Scientist: How does a small helical binder grip a patch of leucines, isoleucines and aromatic rings while also accommodating the charged groups around it?

Colleague: That is the problem posed by this site on a sorting nexin-17-like protein from Obtectomera. The structures and binding effects here, however plausible, are computed rather than measured.

Scientist: The target sequence is: MHFSIPDLQQFHDDNGVSYTGYNIYIDGFFHCTARYKQLLSLHEQLQAQNPFFKLPQFPPKKLFLTSSQLEERRVLLEKYIQLVGQNPVLANSDLLITFLFSAQQETHSVKMHEVDIEISLMNGYRIPLSVSSTDSSSTILDIACNYINLPKDLTKYFSLYLINWSCAKDGEPALKKLEEYESPYISQKYVRPEDKIVLRKRYVLYFNCAFS

The starting minibinder, 93 residues long, is: SSRERYLDFQRRMERGGYSPEEFQELIDFTRRLFYQVPLLFDELSPEQQEEHERAYKIFEKGGLSQEEYLNLLEIVFNLHETAVENFRKEISQ

The predicted pose of the binder on its target:
């Protein structure tokens, strides 16, 4: 999992108070905007759950940062989260997945409500589903597979993807796997509105099935 | 299971056919199999893929008798069973 924080933004809360948001990308795709205090809270929770090894160094808490100091903090936060993403224990932790999942919802101001989505198959067939706006990739995968009567023991060999037919310069469309840290509805609607959600076979993990 | 539902539809036809609600259930079940089989097209021969596409075109046009819809269900169910069996053999190796 490769993180980047290429830039920051200034926001104002309901009381007019200014705050800084850091724009977080995962594997080259925008995911969420997070504040220093939210990342600090994540760090403290990750450290508490992993007392037996050293986490990456987290940038110090400071008041009244200049624009230059905010840029220095951005670089240090980026280094921190990149090292978290490179550590298999931290990158696969429920804390990190839950943080990223919640941060995506907050970034787009999405509250739980029923929505209609369309799941495409690679042959052009379209499946209409009613889901929650905040349903996870695995939840929507289970709903889609049950809708089409895919045997339950086979569901683990399939995943949801975003596909962009417009970027297919060499006859192969660009596919981005919809991961557990994102809601497929939010990612499609607010991040990549021109992409379609597709259901298809996974390439990487079905060779790792248990043999009897 | 899909096999148990398929056999149940055959038994209902033999007992005198479908109520309007049962007929809608047949159509819905058949449609869901038509959506499932393409996920496993690489487990089927080109001839079997063509059979699926021909059957789906007939199904999509609609206006069929109960027996004709049951015949389409039989076609797509057999393709489903073949594709699933072939995929299960692959993942067990």
């Amino acid at each position: 999992m490769h993180f980047s924080i290429p830039d920051l933004q200034q926001f104002h809360d309901d009381n007019g108070v200014s705050y800084t948001g850091y724009n977080i990308y995962i594997d080259g795709f925008f995911h969420c905007t997070a504040r220093y205090k939210q990342l600090l809270s994540l760090h403290e929770q990750l450290q508490a759950q992993n007392p037996f090894f050293k986490l990456p160094q987290f940038p110090p808490k400071k008041l009244f940062l200049t624009s230059s100091q905010l840029e220095e903090r951005r670089v240090l936060l980026e280094k921190y989260i990149q090292l978290v993403g490179q550590n298999p224990v931290l990158a696969n932790s429920d804390l990190l997945i839950t943080f990223l999942f919640s941060a995506q919802q907050e970034t787009h101001s999405v509250k739980m409500h029923e929505v209609d989505i369309e799941i495409s198959l690679m042959n052009g067939y379209r499946i209409p589903l009613s889901v929650s706006s905040t349903d996870s990739s695995s939840t929507i995968l289970d709903i889609a597979c049950n809708y089409i009567n895919l045997p339950k023991d086979l569901t683990k060999y399939f995943s949801l993807y975003l596909i962009n037919w417009s970027c297919a310069k060499d006859g192969e469309p660009a596919l981005k796997k919809l991961e557990e840290y994102e809601s497929p509805y939010i990612s499609q609607k607010y991040v990549r509105p021109e992409d379609k959600i597709v259901l298809r076979k996974r390439y990487v993990l079905y060779f790792n099935c248990a043999f009897s | 299971s899909s096999r148990e539902r398929y056999l149940d539809f055959q038994r209902r036809m033999e007992r005198g056919g479908y109520s309007p609600e049962e007929f809608q259930e047949l159509i819905d079940f058949t449609r869901r199999l038509f959506y499932q089989v393409p996920l496993l097209f690489d487990e089927l021969s080109p001839e079997q893929q063509e059979e699926h596409e021909r059957a789906y075109k007939i199904f999509e046009k609609g206006g069929l008798s109960q027996e004709e819809y049951l015949n389409l269900l039989e076609i797509v169910f057999n393709l489903h069973e073949t594709a699933v069996e072939n995929f299960r053999k692959e993942i067990s190796q």

Where do they meet?

Colleague: The binder's second helix lies against the target's Tyr125, Ile148 and Phe158. Its third helix also reaches Tyr125, and its fourth meets Leu154 and Tyr157. Every change is to the binder, and every residue we name above 100 is the target's. Each trial builds on the best design so far and is compared with it.

Scientist: Would Leu40Gln with Arg88Gln make binding worse or better?

Colleague: Much worse, by prediction. Leu40 rests on the target's Phe158, and Arg88 forms a salt bridge with Asp153. With both replaced by glutamine, no reliable binding arrangement emerges, so the new contacts are unknown.

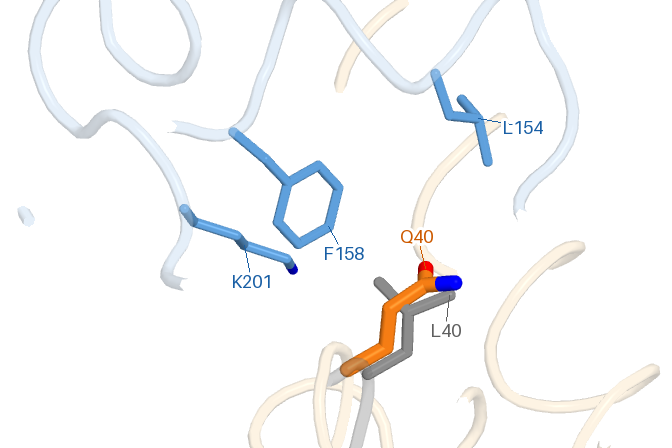
Leu40Gln near Leu154, Phe158 and Lys201, with the old side chain gray, the new one orange and target residues blue. Dashes in these pictures mark polar contacts in a single prediction; some don't hold up in repeat predictions, and the text doesn't count them.

Scientist: Would Arg32Gln with Tyr35Asn be a step backward?

Colleague: Yes, predicted binding worsens sharply. Gln32 loses arginine's hydrogen bond to the target's Tyr147 backbone. Tyr35 covers Tyr125, Ile127, Tyr147 and Ile148, whereas Asn35 reaches only Ile148, probably leaving greasy surface uncovered.

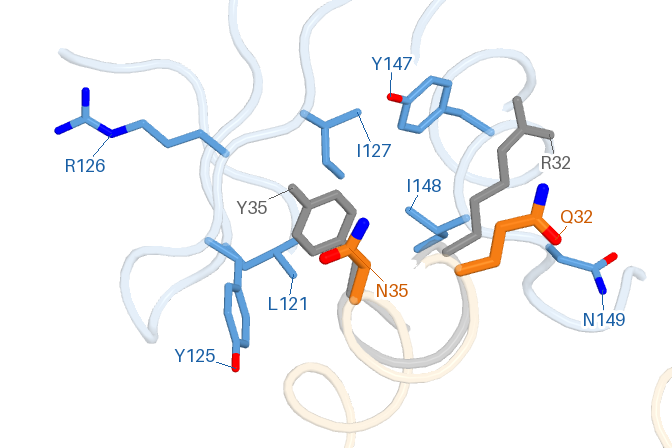
Tyr35Asn and Arg32Gln near Tyr125, Tyr147 and Ile148.

Scientist: Do Leu39Lys, Tyr56Glu and Val84Ala compromise recognition of the target?

Colleague: Yes, severely in the model. Leu39 nestles among the target's Leu121, Ile148, Phe158 and Leu199, but the binder shifts and Lys39 lies against Asn123, plausibly because burying a charge is costly. Glu56 trades packing on Tyr125 for a hydrogen bond, and Ala84 only grazes Pro151 and Leu154.

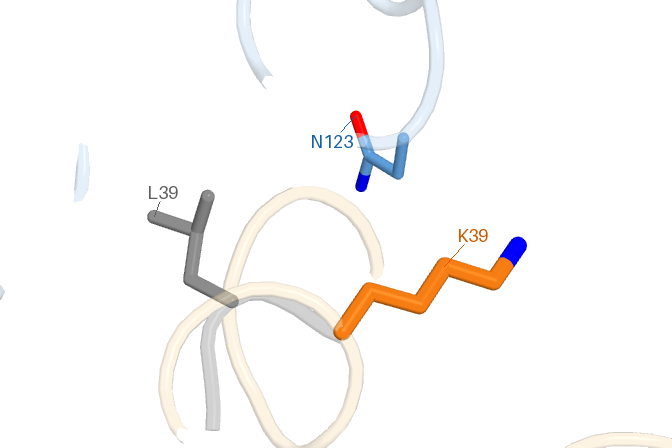
Leu39Lys near Asn123, with the old binder laid onto the new pose.

Scientist: Do Arg32Gly, Tyr35Phe and His80Arg give a better or a worse binder?

Colleague: A better one, as predicted, and all three carry forward. Phe35, lacking the hydroxyl, gives up the target's Tyr147 but gains Leu121 and Arg126. Arg80 settles against Pro151, which histidine hardly reaches. Gly32 sheds nearly all of arginine's contacts, while the binder's Gln36 gains hydrogen bonds to the backbone of Ile148 and Asn149. No single change can take the credit.

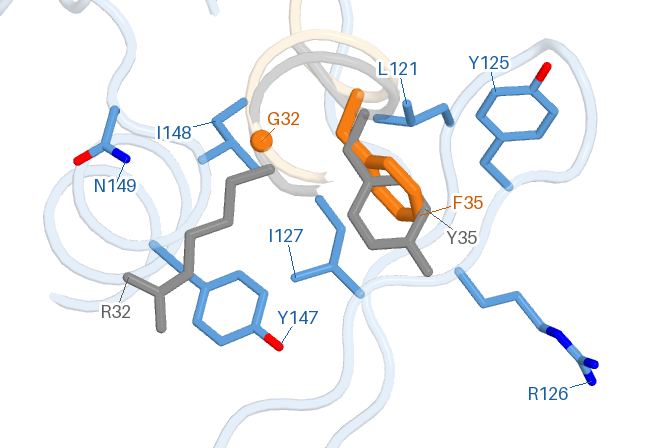
Tyr35Phe and Arg32Gly near Leu121, Tyr125 and Ile148.

Scientist: Is the binder worse after Gly32Val, Phe35Trp and Gln36Met?

Colleague: No, it is expected to bind about the same, and the changes are not kept. Val32 leans on the target's Ile148, and Trp35 exchanges Leu121 and Arg126 for Pro128 and Tyr147. Met36 still touches Ile148 and Leu150 but loses the backbone hydrogen bonds. Added packing may offset that loss.

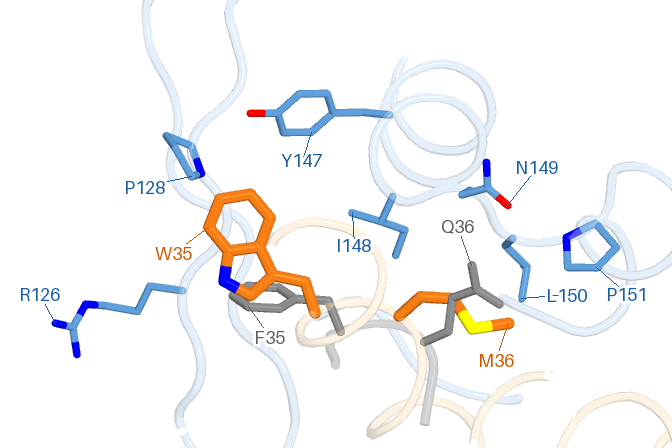
Phe35Trp and Gln36Met near Pro128, Tyr147 and Ile148.

Scientist: Is the variant with Phe34Met, Leu40Phe and Phe87Leu a weaker or stronger partner?

Colleague: Far weaker, the prediction suggests. Phe87 spans the target's Leu154, Tyr157, Lys201 and Leu205, while Leu87 retains only Lys201. Phe40 adds Leu150 and Leu154 to its Phe158 contact, apparently without compensating. Position 34 hardly meets the target either way.

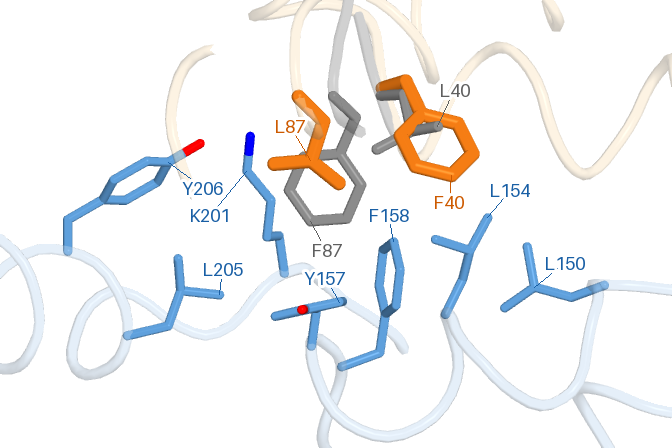
Phe87Leu and Leu40Phe near Leu154, Tyr157 and Phe158.

Scientist: Would Phe35Tyr, Gln36Phe and Phe41His make binding worse or better?

Colleague: Worse, as computed. Tyr35 returns to the target's Tyr147 and leaves Leu121. Phe36 gains Pro151, but its ring cannot make glutamine's hydrogen bonds. His41 has no lasting target contact, and the binder's Glu53 loses its hold on Tyr125.

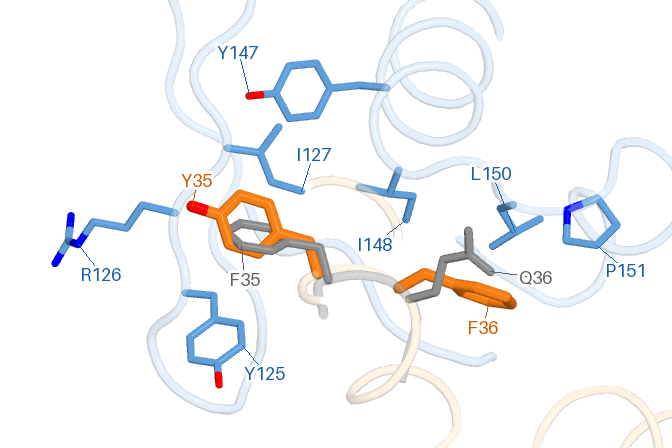
Phe35Tyr and Gln36Phe near Tyr147, Ile148 and Pro151.

Scientist: Would Phe34Tyr with Gln36Glu be a step backward?

Colleague: Yes, a large one in the model. Position 34 still only brushes the target's Tyr125, so suspicion falls on Glu36, which keeps Leu150 but loses Ile148 and the backbone hydrogen bonds. Glutamine's amide can donate to backbone carbonyls, whereas a carboxylate cannot and may be repelled.

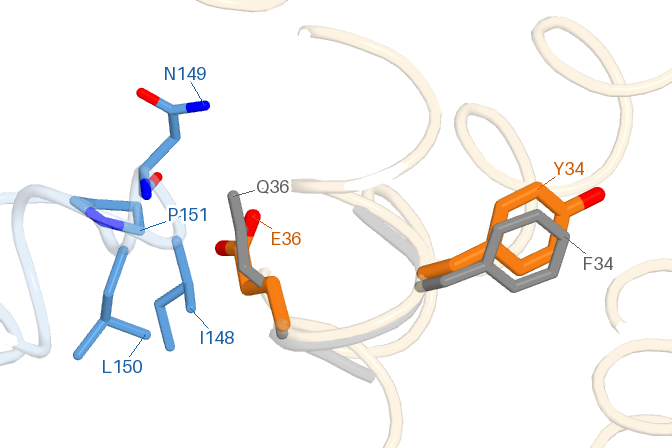
Gln36Glu and Phe34Tyr near Ile148, Asn149 and Leu150.

Scientist: Do Gln10Arg and Pro38Val compromise recognition?

Colleague: No, predicted recognition improves, and both join the best design so far. The contacts don't explain it: position 10 has no steady partner, Val38 meets the target's Leu121, Asn123 and Tyr125 just as proline does, and the binder's Glu53 lets go of Tyr125. Removing a proline may steady the second helix, but that is inference.

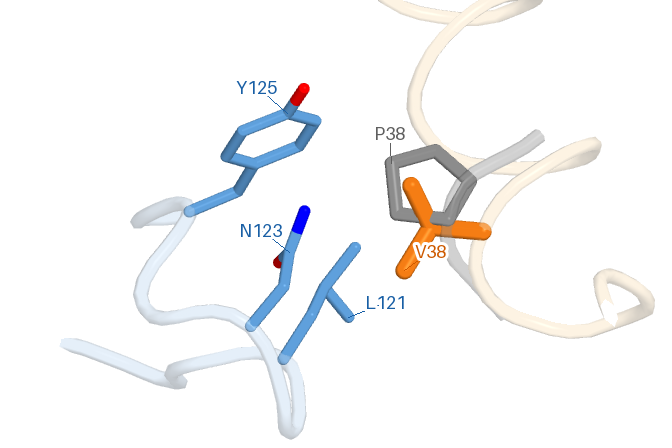
Pro38Val near Leu121, Asn123 and Tyr125.

Scientist: Do Leu40Gln and Tyr56Met give a better or a worse binder?

Colleague: A much worse one, by prediction. Met56 still lies against the target's Tyr125, but Gln40 only skims Phe158, where leucine packs. Both trials containing Gln40 fare badly, suggesting that an amide suits this hydrophobic spot poorly, though neither isolates it.

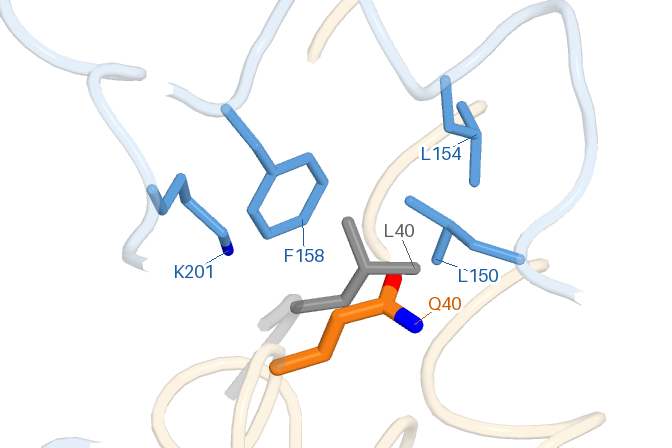
Leu40Gln near Leu150, Leu154 and Phe158.

Scientist: Is the binder worse after Phe35Ile, Tyr56Val and Phe87Tyr?

Colleague: Yes, it is expected to bind far worse. Val56 loses the target's Tyr125, presumably being too short. Ile35 and Tyr87 keep their predecessors' partners, so any cost from their altered shape or polarity doesn't show in the contacts.

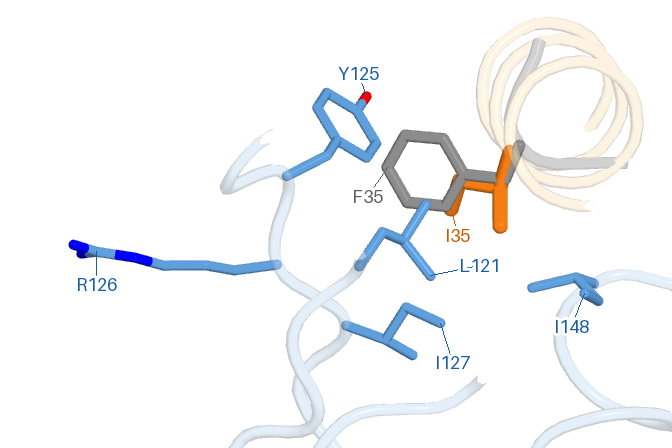
Phe35Ile near Leu121, Tyr125, Ile127 and Ile148.

Scientist: Is the variant with Ser2Leu and Tyr56Trp a weaker or stronger partner?

Colleague: Apparently neither, in the model, so it is not kept. Trp56 preserves the packing on the target's Tyr125 and adds a hydrogen bond to it, while Leu2 meets Asn149 more fully than serine does. Another large ring seems acceptable at 56, but extra contacts need not bring a gain.

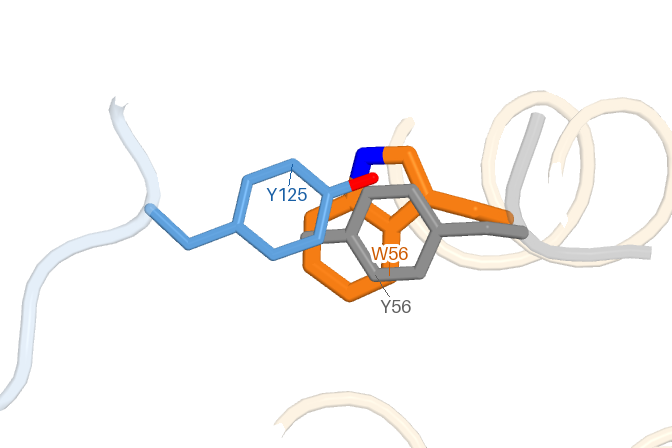
Tyr56Trp beside Tyr125.

Scientist: Would Leu39Lys with Tyr56Pro make binding worse or better?

Colleague: Far worse, as computed, with no dependable placement of the binder. Lysine again replaces the leucine in the target's hydrophobic cluster, while proline removes the ring beside Tyr125 and could distort the third helix. Either might be enough.

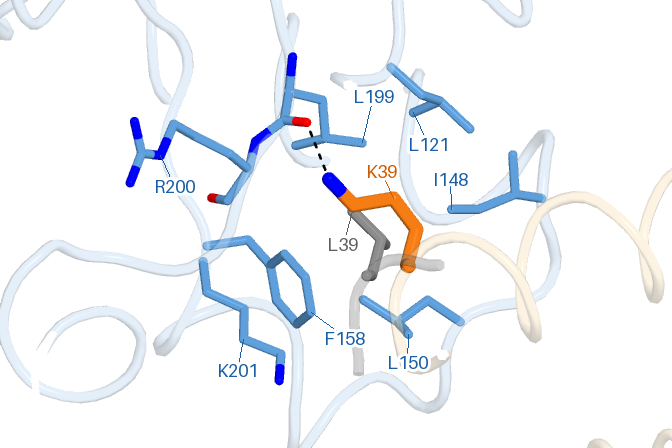
Leu39Lys near Leu121, Ile148, Phe158 and Leu199.

Scientist: Would Gln36Val, Leu39Met and Glu43Trp be a step backward?

Colleague: Yes, predicted binding worsens. Val36 keeps the packing on the target's Ile148 and Leu150 without the backbone hydrogen bonds, and Trp43 merely rests on Lys201, where glutamate forms a salt bridge. Met39 retains leucine's partners and adds Leu150, so the clearest losses are polar.

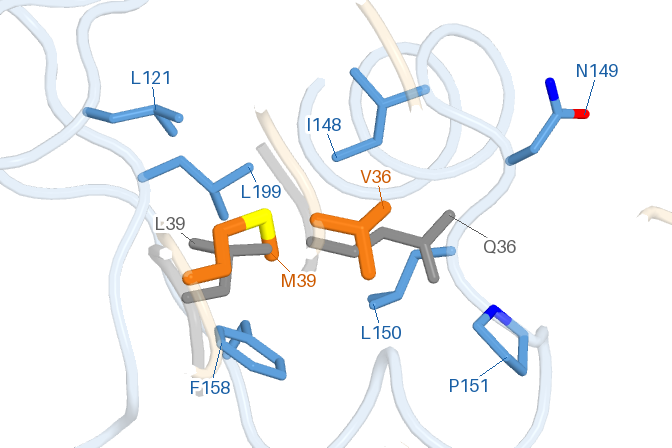
Leu39Met and Gln36Val near Ile148, Leu150 and Phe158.

Scientist: Do Gln36Trp and Phe41Met compromise recognition?

Colleague: Yes, badly, according to the prediction. Position 41 has no steady target contact before or after. Trp36 lies on the target's Leu150, Pro151 and Leu154, abandoning Ile148 and the backbone hydrogen bonds. The ring may be too bulky for glutamine's place.

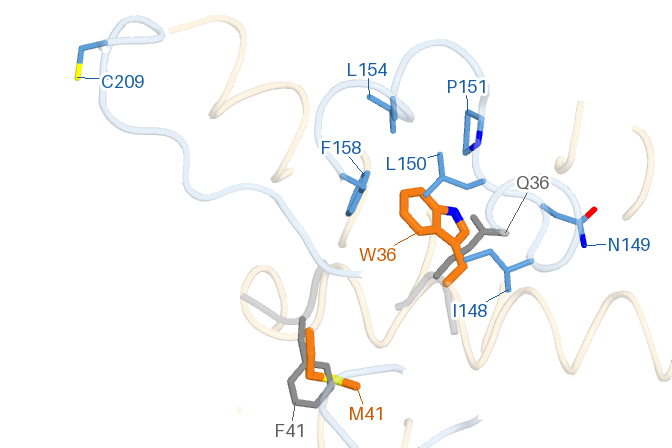
Gln36Trp and Phe41Met near Ile148, Leu150 and Leu154.

Scientist: Do Leu39Met and Phe87Tyr give a better or a worse binder?

Colleague: A far worse one, in the model. Met39 again adds the target's Leu150, while Tyr87 keeps Tyr157 and Lys201 but loses Leu154, as does the binder's Arg88. Such modest differences hardly explain so large a drop. Each change also appears in an earlier losing trial, so neither is cleared.

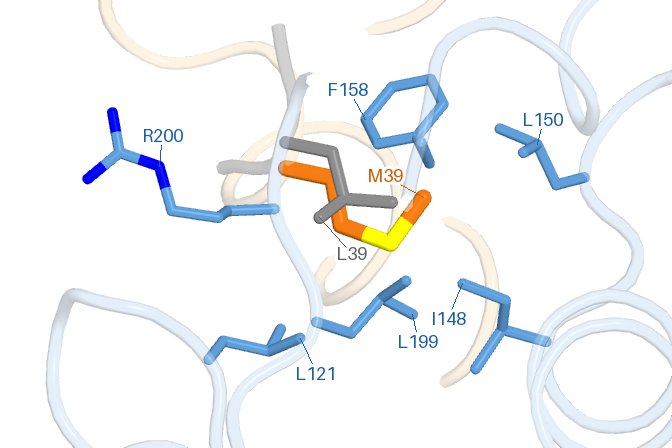
Leu39Met near Leu121, Leu150, Phe158 and Leu199.

Scientist: Is the binder worse after Ser2Met and Phe35Glu?

Colleague: Yes, it is predicted to bind worse. Met2 gains packing on the target's Asn149, but Glu35 loses Tyr125 and Ile127. It also puts a charge beside Leu121 and Ile148, which probably suits them less than a ring does.

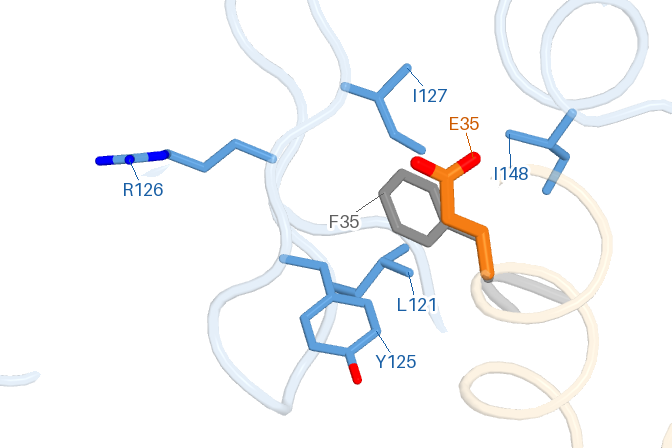
Phe35Glu near Leu121, Tyr125, Ile127 and Ile148.

Scientist: Is the variant with Arg5Gln, Leu40Ile and Ser45Thr a weaker or stronger partner?

Colleague: Neither, the prediction suggests, so it is not kept. Ile40 meets the target's Phe158 as leucine does, and Gln5 and Thr45 make no steady contact. The binder's Glu43 loses its salt bridge with Lys201 at no evident net cost.

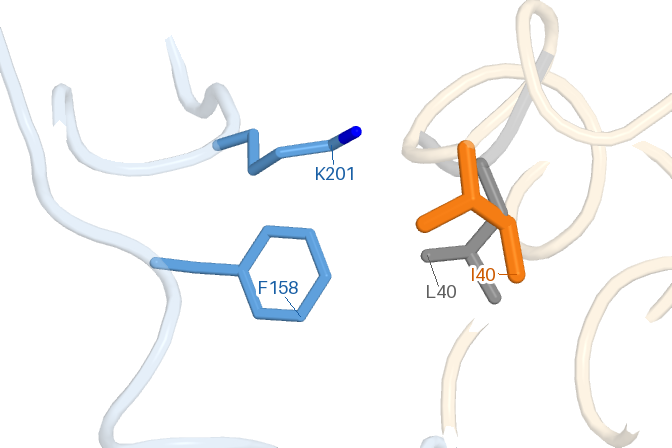
Leu40Ile near Phe158 and Lys201.

Scientist: Which design is best overall?

Colleague: The one carrying Gln10Arg, Arg32Gly, Tyr35Phe, Pro38Val and His80Arg. It is predicted to bind far better than the start, with a confidently modelled interface.

Its sequence is: SSRERYLDFRRRMERGGYSPEEFQELIDFTRGLFFQVVLLFDELSPEQQEEHERAYKIFEKGGLSQEEYLNLLEIVFNLRETAVENFRKEISQ

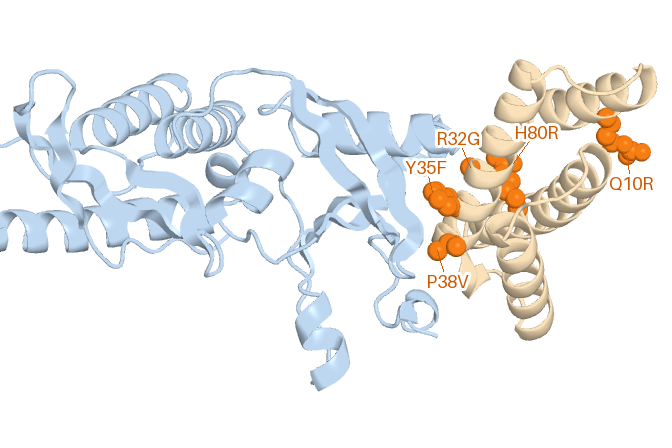
The whole final complex, with the target pale blue, the binder pale orange and side chains that differ from the start as orange spheres.

Scientist: So what does this target want from a binder?

Colleague: Since the changes come in groups, each preference is an inference. The predictions favor a hydrophobic face on the second helix: Phe35, or perhaps tryptophan, across the target's Tyr125, Ile127 and Ile148; Val38 beside Leu121; Leu39 in the cluster around Phe158 and Leu199; and leucine or isoleucine at 40. They favor Gln36 for its hydrogen bonds to the target's backbone, with methionine the only replacement in a variant that holds level.

Around that core, they favor tyrosine or tryptophan at 56 against Tyr125, and Phe87 against Leu154 and Tyr157. The best design also sets Arg80 on Pro151 and Ile91 on Tyr157, and pairs Asp42 and Glu43 with Lys201 and Arg88 with Asp153, though those charges' separate worth is uncertain.

The predictions argue against charged or small polar side chains at 35, 39 and 40, an acid or a bulky ring at 36, and losing the ring at 56. Even swaps that look mild, such as Leu39Met and Phe87Tyr, are best treated with caution.